Researcher: The target is a flavodoxin domain-containing protein from Lachnoclostridium sp. An181, possibly just one domain of it. The site spans a helical surface and neighbouring loops and strands.

Target sequence: MNMNNILVFYQSKYGATKLYMDMLKEKLDCDIVSTKNYIPGMEKDYEKILFAGGVYAGAISVMKFLRKNGENFKDKKLAVFAVGVSEPHEDVIRFLKKQNLASLPFDIPLFYGRGIYDETKMTFLDKRLCKTIRKVLTSKNPDTLDPTMKALLNIKGEKADFVNKDYLNPMITFF

Starting minibinder, with two helices: SYSPAEIKQLEKEAEEVIDKLLELLKQKKEVEKELAEGKDEEYLEKKLKEIKEKIDEETNIALYIAAILVYGH

Backbone model:
């Protein structure tokens, strides 16, 4: 840790974001911390901070943590790594930036990797929630759906694994 | 980050929004069927609009909760 120059805060329920961060640790010196374990002040020894979280319907899960604690991270080199099921088309990335980063008082880059959608590993409640959302979105006029909602409708079957460690490369270059 | 108590509260809210959305979808189908039968068009179109607005509101709540429960802890 003493020589480590990247602090990673992550949120991950089903493992895809954590898997990406474990793969990142093979390529860069970093300390990986669940946002649940944040102690104010631990960031003082780092110049670079990564925030990693999953995307569902356009919301990046780690962004609440970043917005709540953002004064603690000013003057650091910051990035967000979002994990979602959508292909990273330009309009999807633009939408994610607008929905999640536009309200921040500073400019922070967004990097993106595709994750895992696997209903068979979800709790009963999470599965019901996801299925209900998809049922509602199916009943809507497709022209009213944003790109992330359309991506949820395009998942075929109960499983989709899109993990690819190459999604980390642009973020590694940035740091 | 979310405490265990906050997560449990969100899970309760998820159950509520699921039930509301499923009921609203059922009501929407019933109104659409009556409209297709040519009944009381003005009243039913107003009712359908209100149902759709409630569905949009509850869908936004569901999406917020899902972002937290599926990816947020």
């Amino acid at each position: 840790m003493n020589m480590n120059n990247i602090l990673v805060f992550y949120q991950s329920k089903y493992g895809a974001t954590k898997l990406y961060m474990d793969m990142l640790k093979e390529k860069l010196d970093c300390d990986i911390v669940s946002t649940k374990n944040y102690i104010p002040g631990m960031e003082k020894d780092y110049e670079k901070i990564l925030f990693a979280g999953g995307v569902y319907a356009g919301a990046i899960s780690v962004m609440k943590f970043l917005r709540k604690n953002g004064e603690n991270f000013k003057d650091k080199k910051l990035a967000v790594f979002a994990v979602g099921v959508s292909e990273p088309h330009e309009d999807v990335i633009r939408f994610l930036k607008k929905q999640n980063l536009a309200s921040l008082p500073f400019d922070i880059p967004l990097f993106y990797g595709r994750g895992i959608y696997d209903e068979t590993k979800m709790t009963f409640l999470d599965k019901r929630l996801c299925k209900t959302i998809r049922k509602v979105l199916t009943s809507k006029n497709p022209d009213t759906l944003d790109p992330t909602m359309k991506a949820l409708l395009n998942i075929k079957g109960e499983k989709a694994d899109f993990v690819n460690k190459d999604y980390l490369n642009p973020m590694i270059t940035f740091f | 980050s979310y405490s265990p108590a906050e997560i449990k509260q969100l899970e309760k809210e998820a159950e509520e929004v699921i039930d509301k959305l499923l009921e609203l979808l059922k009501q929407k189908k019933e109104v659409e069927k009556e409209l297709a039968e040519g009944k009381d068009e003005e009243y039913l179109e107003k009712k359908l609009k209100e149902i759709k607005e409630k569905i949009d509101e509850e869908t936004n709540i569901a999406l917020y909760i899902a972002a937290i429960l599926v990816y947020g802890h």

Modeller: Every structure here, and every gain, loss or neutral result, is a computational estimate rather than a measurement. Each step is compared with the baseline, the best design so far.

Researcher: Binder E11, in the first helix, touches target L125. Y71, in the second, lies against target G54, V55 and Y56, with a backbone hydrogen bond to S61. How would binding shift with E11K+Y71M?

Modeller: It would probably strengthen, and this becomes the baseline. K11 still touches L125. M71 packs against the same target residues as the tyrosine, plus S61, though that hydrogen bond goes. Binder G72 gains a backbone hydrogen bond to target Q11. Flexible methionine may fit better, but neither mutation is isolated.

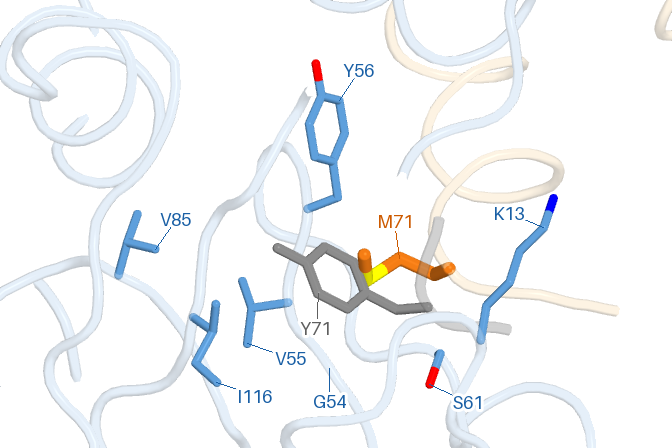
Y71M near target G54, V55, Y56 and S61, with the old side chain gray, the new one orange and target residues blue. Here and below, any dashes link polar atoms that lie close in one sampled model; a bond that most other predictions lack is treated as absent in the text.

Researcher: Binder S1 grazes target K64, while A66 sits against target Y56 and L129. What does S1T+A66V do to affinity?

Modeller: It leaves predicted affinity about the same, so the baseline stays. T1 grazes target K68 and V66 also reaches I133, but binder T59 loses target V136. Valine seems to fit without a net benefit.

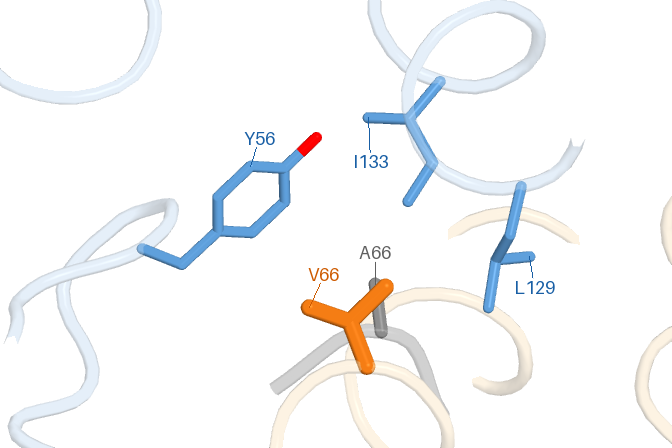
A66V with target Y56, L129 and I133.

Researcher: Binder V17 only brushes target L129, and A67 brushes Y56 and A59. Would V17S+A67E be worth keeping?

Modeller: No, predicted binding declines sharply. The binder shifts, S17 has no lasting contact, and E67 hydrogen-bonds to target T148. Binder Y2 loses target K64. Either polar replacement could be disturbing a nonpolar fit.

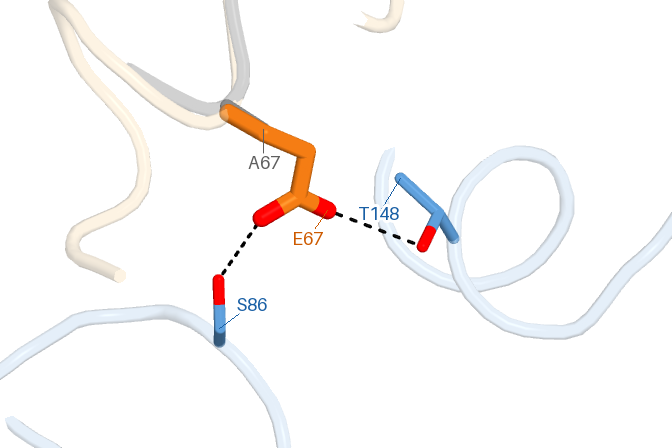
A67E with target S86 and T148, the old binder overlaid on the new pose.

Researcher: Binder D56 forms a salt bridge with target K140, and L69 makes a backbone hydrogen bond to target K13. How would binding respond to D56F+L69E?

Modeller: It would likely weaken greatly, and the binder cannot be placed reliably. Phenylalanine cannot keep the salt bridge, and glutamate may bring negative charge near target D126. Either could contribute.

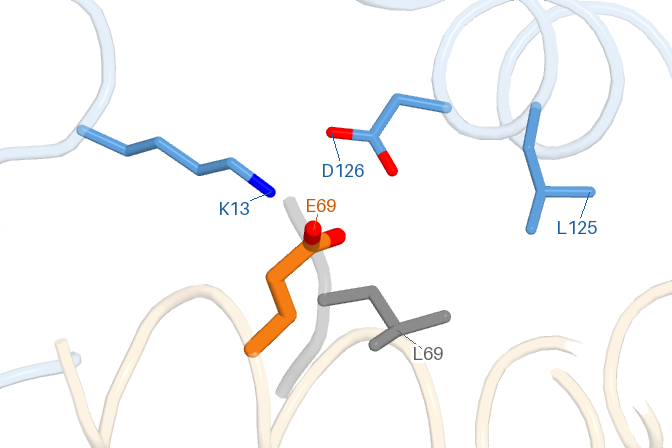
L69E with target K13, L125 and D126, the variant overlaid on the earlier pose.

Researcher: Binder L35 has no regular target contact, and A67 still skims target Y56 and A59. What does L35I+A67W do to affinity?

Modeller: It raises predicted affinity, and both mutations join the baseline. I35 stays off the target, while W67 packs against target A59, S61 and K64. The broad indole ring plausibly covers surface that alanine leaves open, though I35's share is unknown.

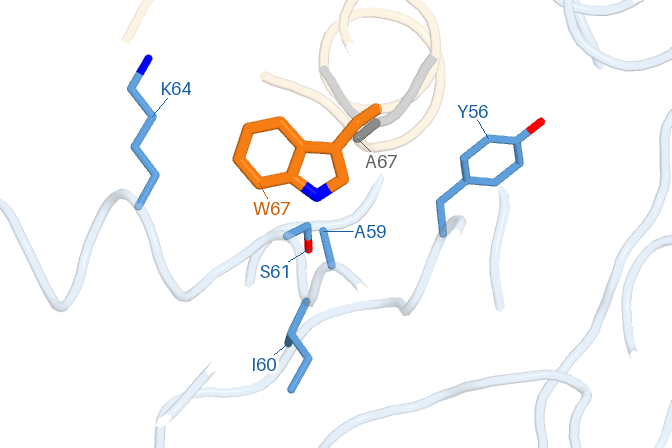
A67W with target Y56, A59, I60, S61 and K64.

Researcher: With binder W67 against that A59, S61 and K64 patch, would W67F be worth adopting?

Modeller: No, modelled binding falls steeply. The binder moves, F67 lands on target V92 and F95, and the hydrogen bonds to target K64 and K13 disappear. An aromatic ring alone seems insufficient; tryptophan's size and shape probably help hold the pose.

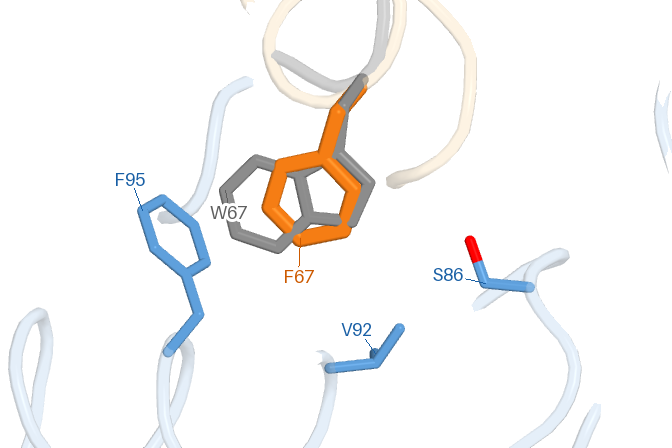
W67F with target S86, V92 and F95, the old binder overlaid on the new pose.

Researcher: Binder A66 nestles against target Y56 and L129. How would binding shift with A66F?

Modeller: It would likely weaken. F66 reaches target Y117, M122, L129, C130, I133 and L152, but the binder is displaced. Its D19 loses the salt bridge to target R128, and W67 leaves A59. The position seems roomy enough for valine, while a ring costs contacts elsewhere.

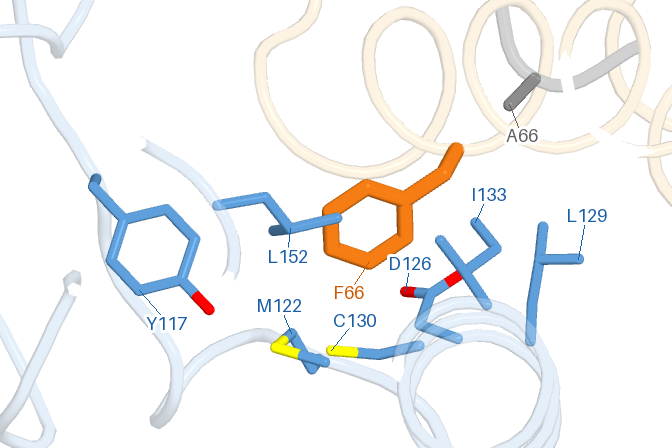
A66F with target Y117, M122, L129, C130, I133 and L152.

Researcher: Binder E41 makes no lasting target contact, and W67 covers target A59, S61 and K64. What does E41S+W67F do to affinity?

Modeller: It reduces predicted affinity. S41 stays clear of the target, F67 meets target V92 and F95, and binder Y2 loses its hydrogen bond to K64. Losing tryptophan is the likely cause, though the contacts don't explain why the drop is milder than with W67F alone.

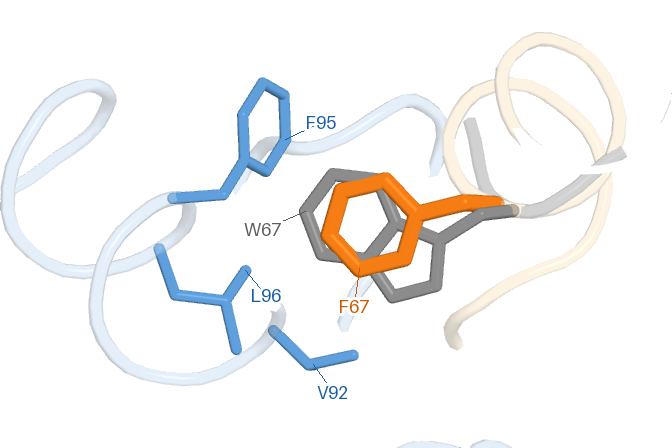
W67F with target V92, F95 and L96, the old binder overlaid on the new pose.

Researcher: Binder Q27 also lacks a steady partner, while W67 holds its usual patch. Would Q27E+W67F be worth keeping?

Modeller: No, expected binding declines greatly. Neither new residue settles against the target, the pose changes, and binder A66 leaves target Y56. W67F could account for this by itself, so we learn little about E27.

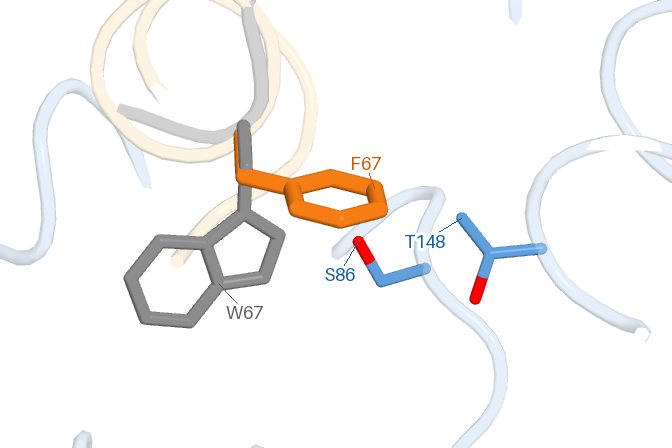
W67F with target S86 and T148, the old binder overlaid on the new pose.

Researcher: Binder D19 pairs with target R128, and M71 rests on target G54, Y56 and S61. How would binding shift with D19S+M71R?

Modeller: It would probably weaken a great deal. S19 loses the salt bridge, and R71 keeps only S61. A missing charge pair and a charged group in a spot suited to nonpolar packing could both hurt.

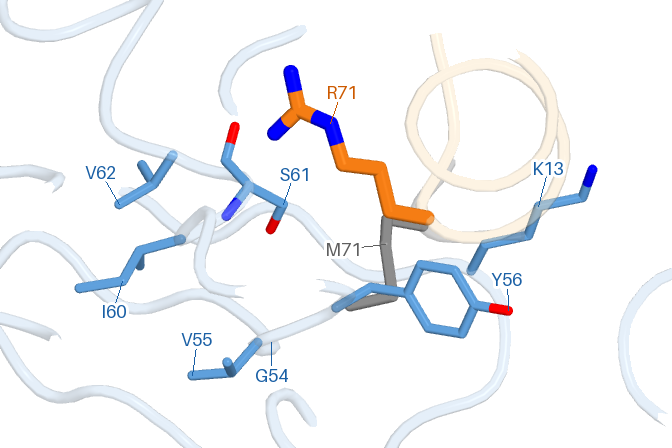
M71R with target G54, V55, Y56 and S61.

Researcher: Binder A62 contacts target I133, and the backbone of L69 bonds to target K13. What does A62V+L69E do to affinity?

Modeller: It sharply reduces predicted affinity, leaving no trustworthy placement. Both variants with L69E behave this way, which suggests glutamate is unwelcome there. It never appears alone, however, and valine might crowd I133.

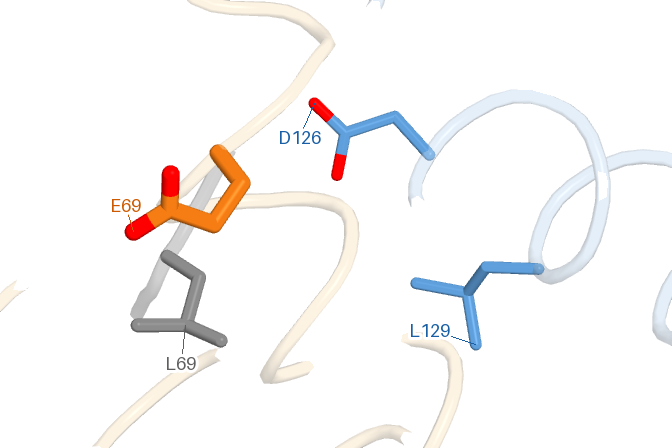
L69E with target D126 and L129.

Researcher: Binder N60, in the second helix, has no persistent target contact. Would N60P be worth adopting?

Modeller: Yes, predicted binding improves, and it enters the baseline. P60 also stays off the target, but binder M71 gains a backbone hydrogen bond to target Q11, and H73 meets target K64. Proline usually disrupts helices; here it might reposition the helix end, though its own contacts explain nothing.

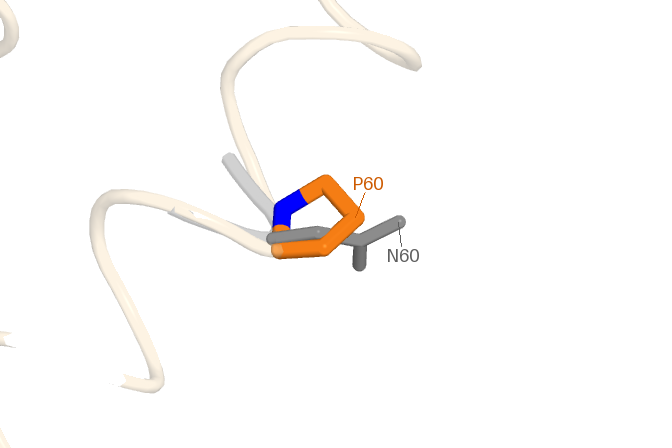
N60P, with no target residue close enough to draw.

Researcher: Binder L22 leans on target T132, and W67 on target A59, S61 and K64. How would binding shift with L22S+W67F?

Modeller: It would likely become much weaker. S22 scarcely reaches T132, and the binder shifts, putting F67 on target V92 and F95. This resembles W67F alone, so the serine's contribution is unclear.

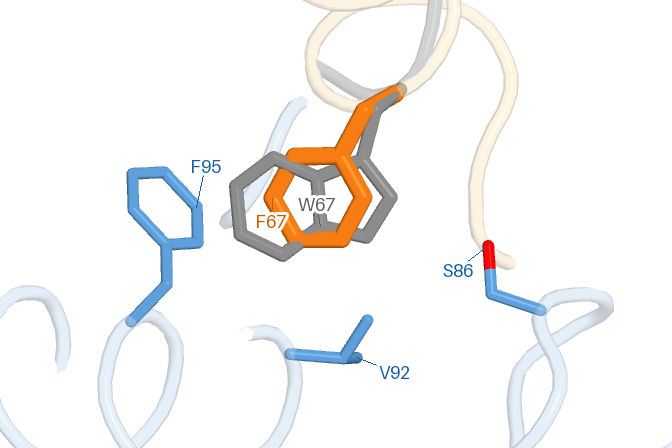
W67F with target S86, V92 and F95, the old binder overlaid on the new pose.

Researcher: Binder D19 still makes its salt bridge to target R128. What does D19R do to affinity?

Modeller: It greatly reduces predicted affinity. R19 finds no stable partner, and binder Y2 and W67 lose contacts at target K64. Arginine presumably turns attraction into repulsion. Together with the serine variant, this argues for a negative charge here.

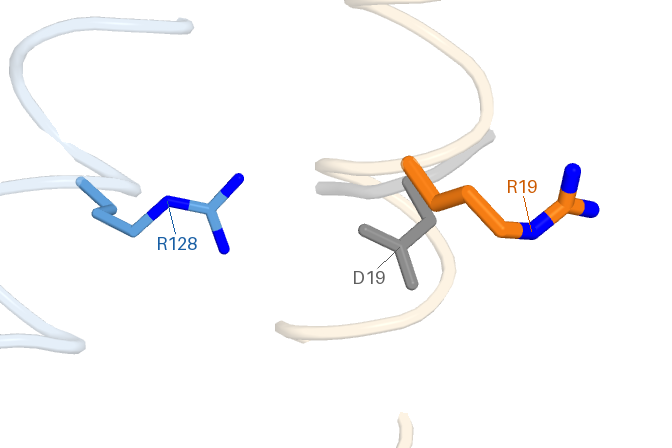
D19R with target R128.

Researcher: Binder H73, at the chain's end, touches target Q11, S61 and K64 and hydrogen-bonds to the S61 backbone. W67 shares S61 and K64. Would W67F+H73P be worth keeping?

Modeller: No, computed binding drops steeply. In an altered pose, F67 meets target S86, and P73 lies against target G54, V55 and V83. The histidine's hydrogen bond is gone, but W67F is costly enough alone that proline can't be judged separately.

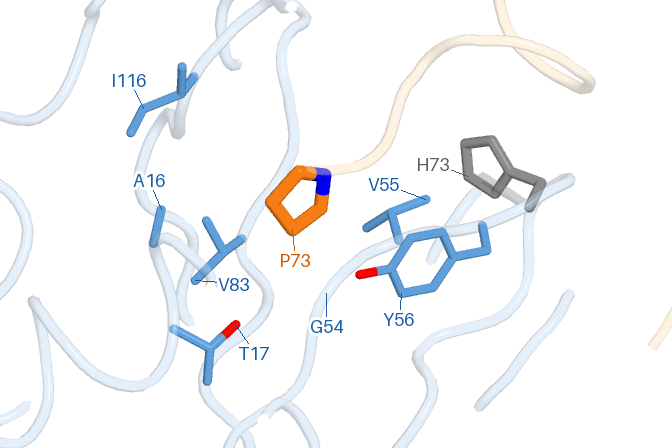
H73P with target G54, V55, Y56 and V83, the old binder overlaid on the new pose.

Researcher: Binder L22 rests against target T132. How would binding shift with L22S alone?

Modeller: It would probably weaken. S22 only grazes T132, and distant binder M71 and H73 lose their contacts with target Q11. Leucine's nonpolar bulk may help seat the whole binder.

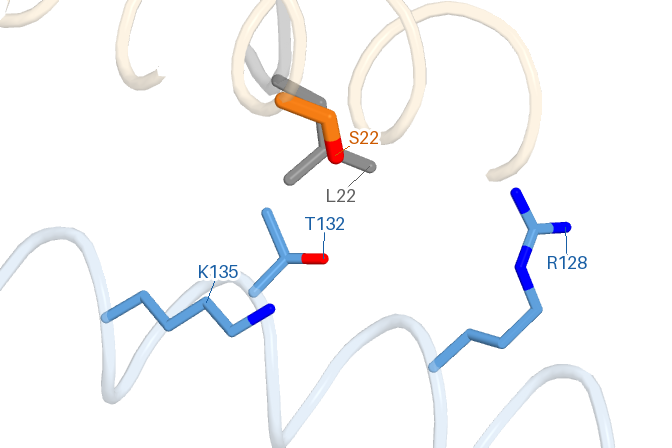
L22S with target R128, T132 and K135.

Researcher: Which design is best overall?

Modeller: The one carrying E11K+L35I+N60P+A67W+Y71M. It is predicted to bind far better than the start, with a confidently modelled interface.

Final sequence: SYSPAEIKQLKKEAEEVIDKLLELLKQKKEVEKEIAEGKDEEYLEKKLKEIKEKIDEETPIALYIAWILVMGH

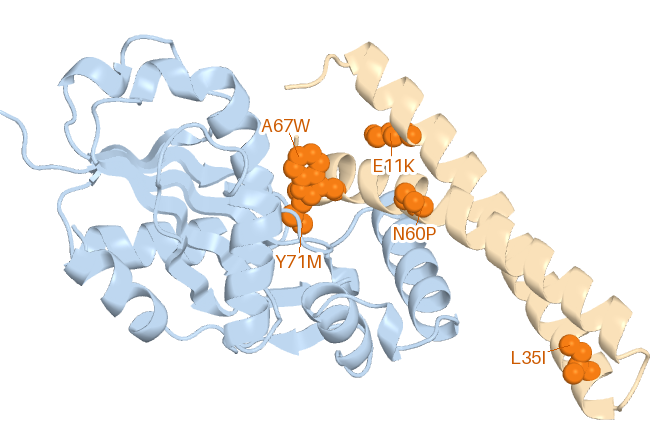
The final complex, with the target pale blue, the binder pale orange and side chains that differ from the start as orange spheres.

Researcher: What does this target want from a binder?

Modeller: The predictions favor a nonpolar face, with binder I18, L21, L22 and L25 along the target helix from R128 to V136, and A62 and L63 against I133. Of these, only position 22 is changed alone, and it prefers leucine to serine. Binder position 66 suits a small side chain against target Y56 and L129.

The clearest preferences are tryptophan at binder position 67, over target A59, S61 and K64, and aspartate at 19, opposite target R128. Proline at 60 appears to help indirectly. Methionine at 71, leucine at 69 and the salt bridge from binder D56 to target K140 are supported only by paired mutations.

The predictions argue against phenylalanine at 66 or 67, arginine at 19 and, less certainly, charged side chains at 67, 69 or 71. They favor added contacts that preserve the pose, since every step that displaces the binder is predicted to weaken binding.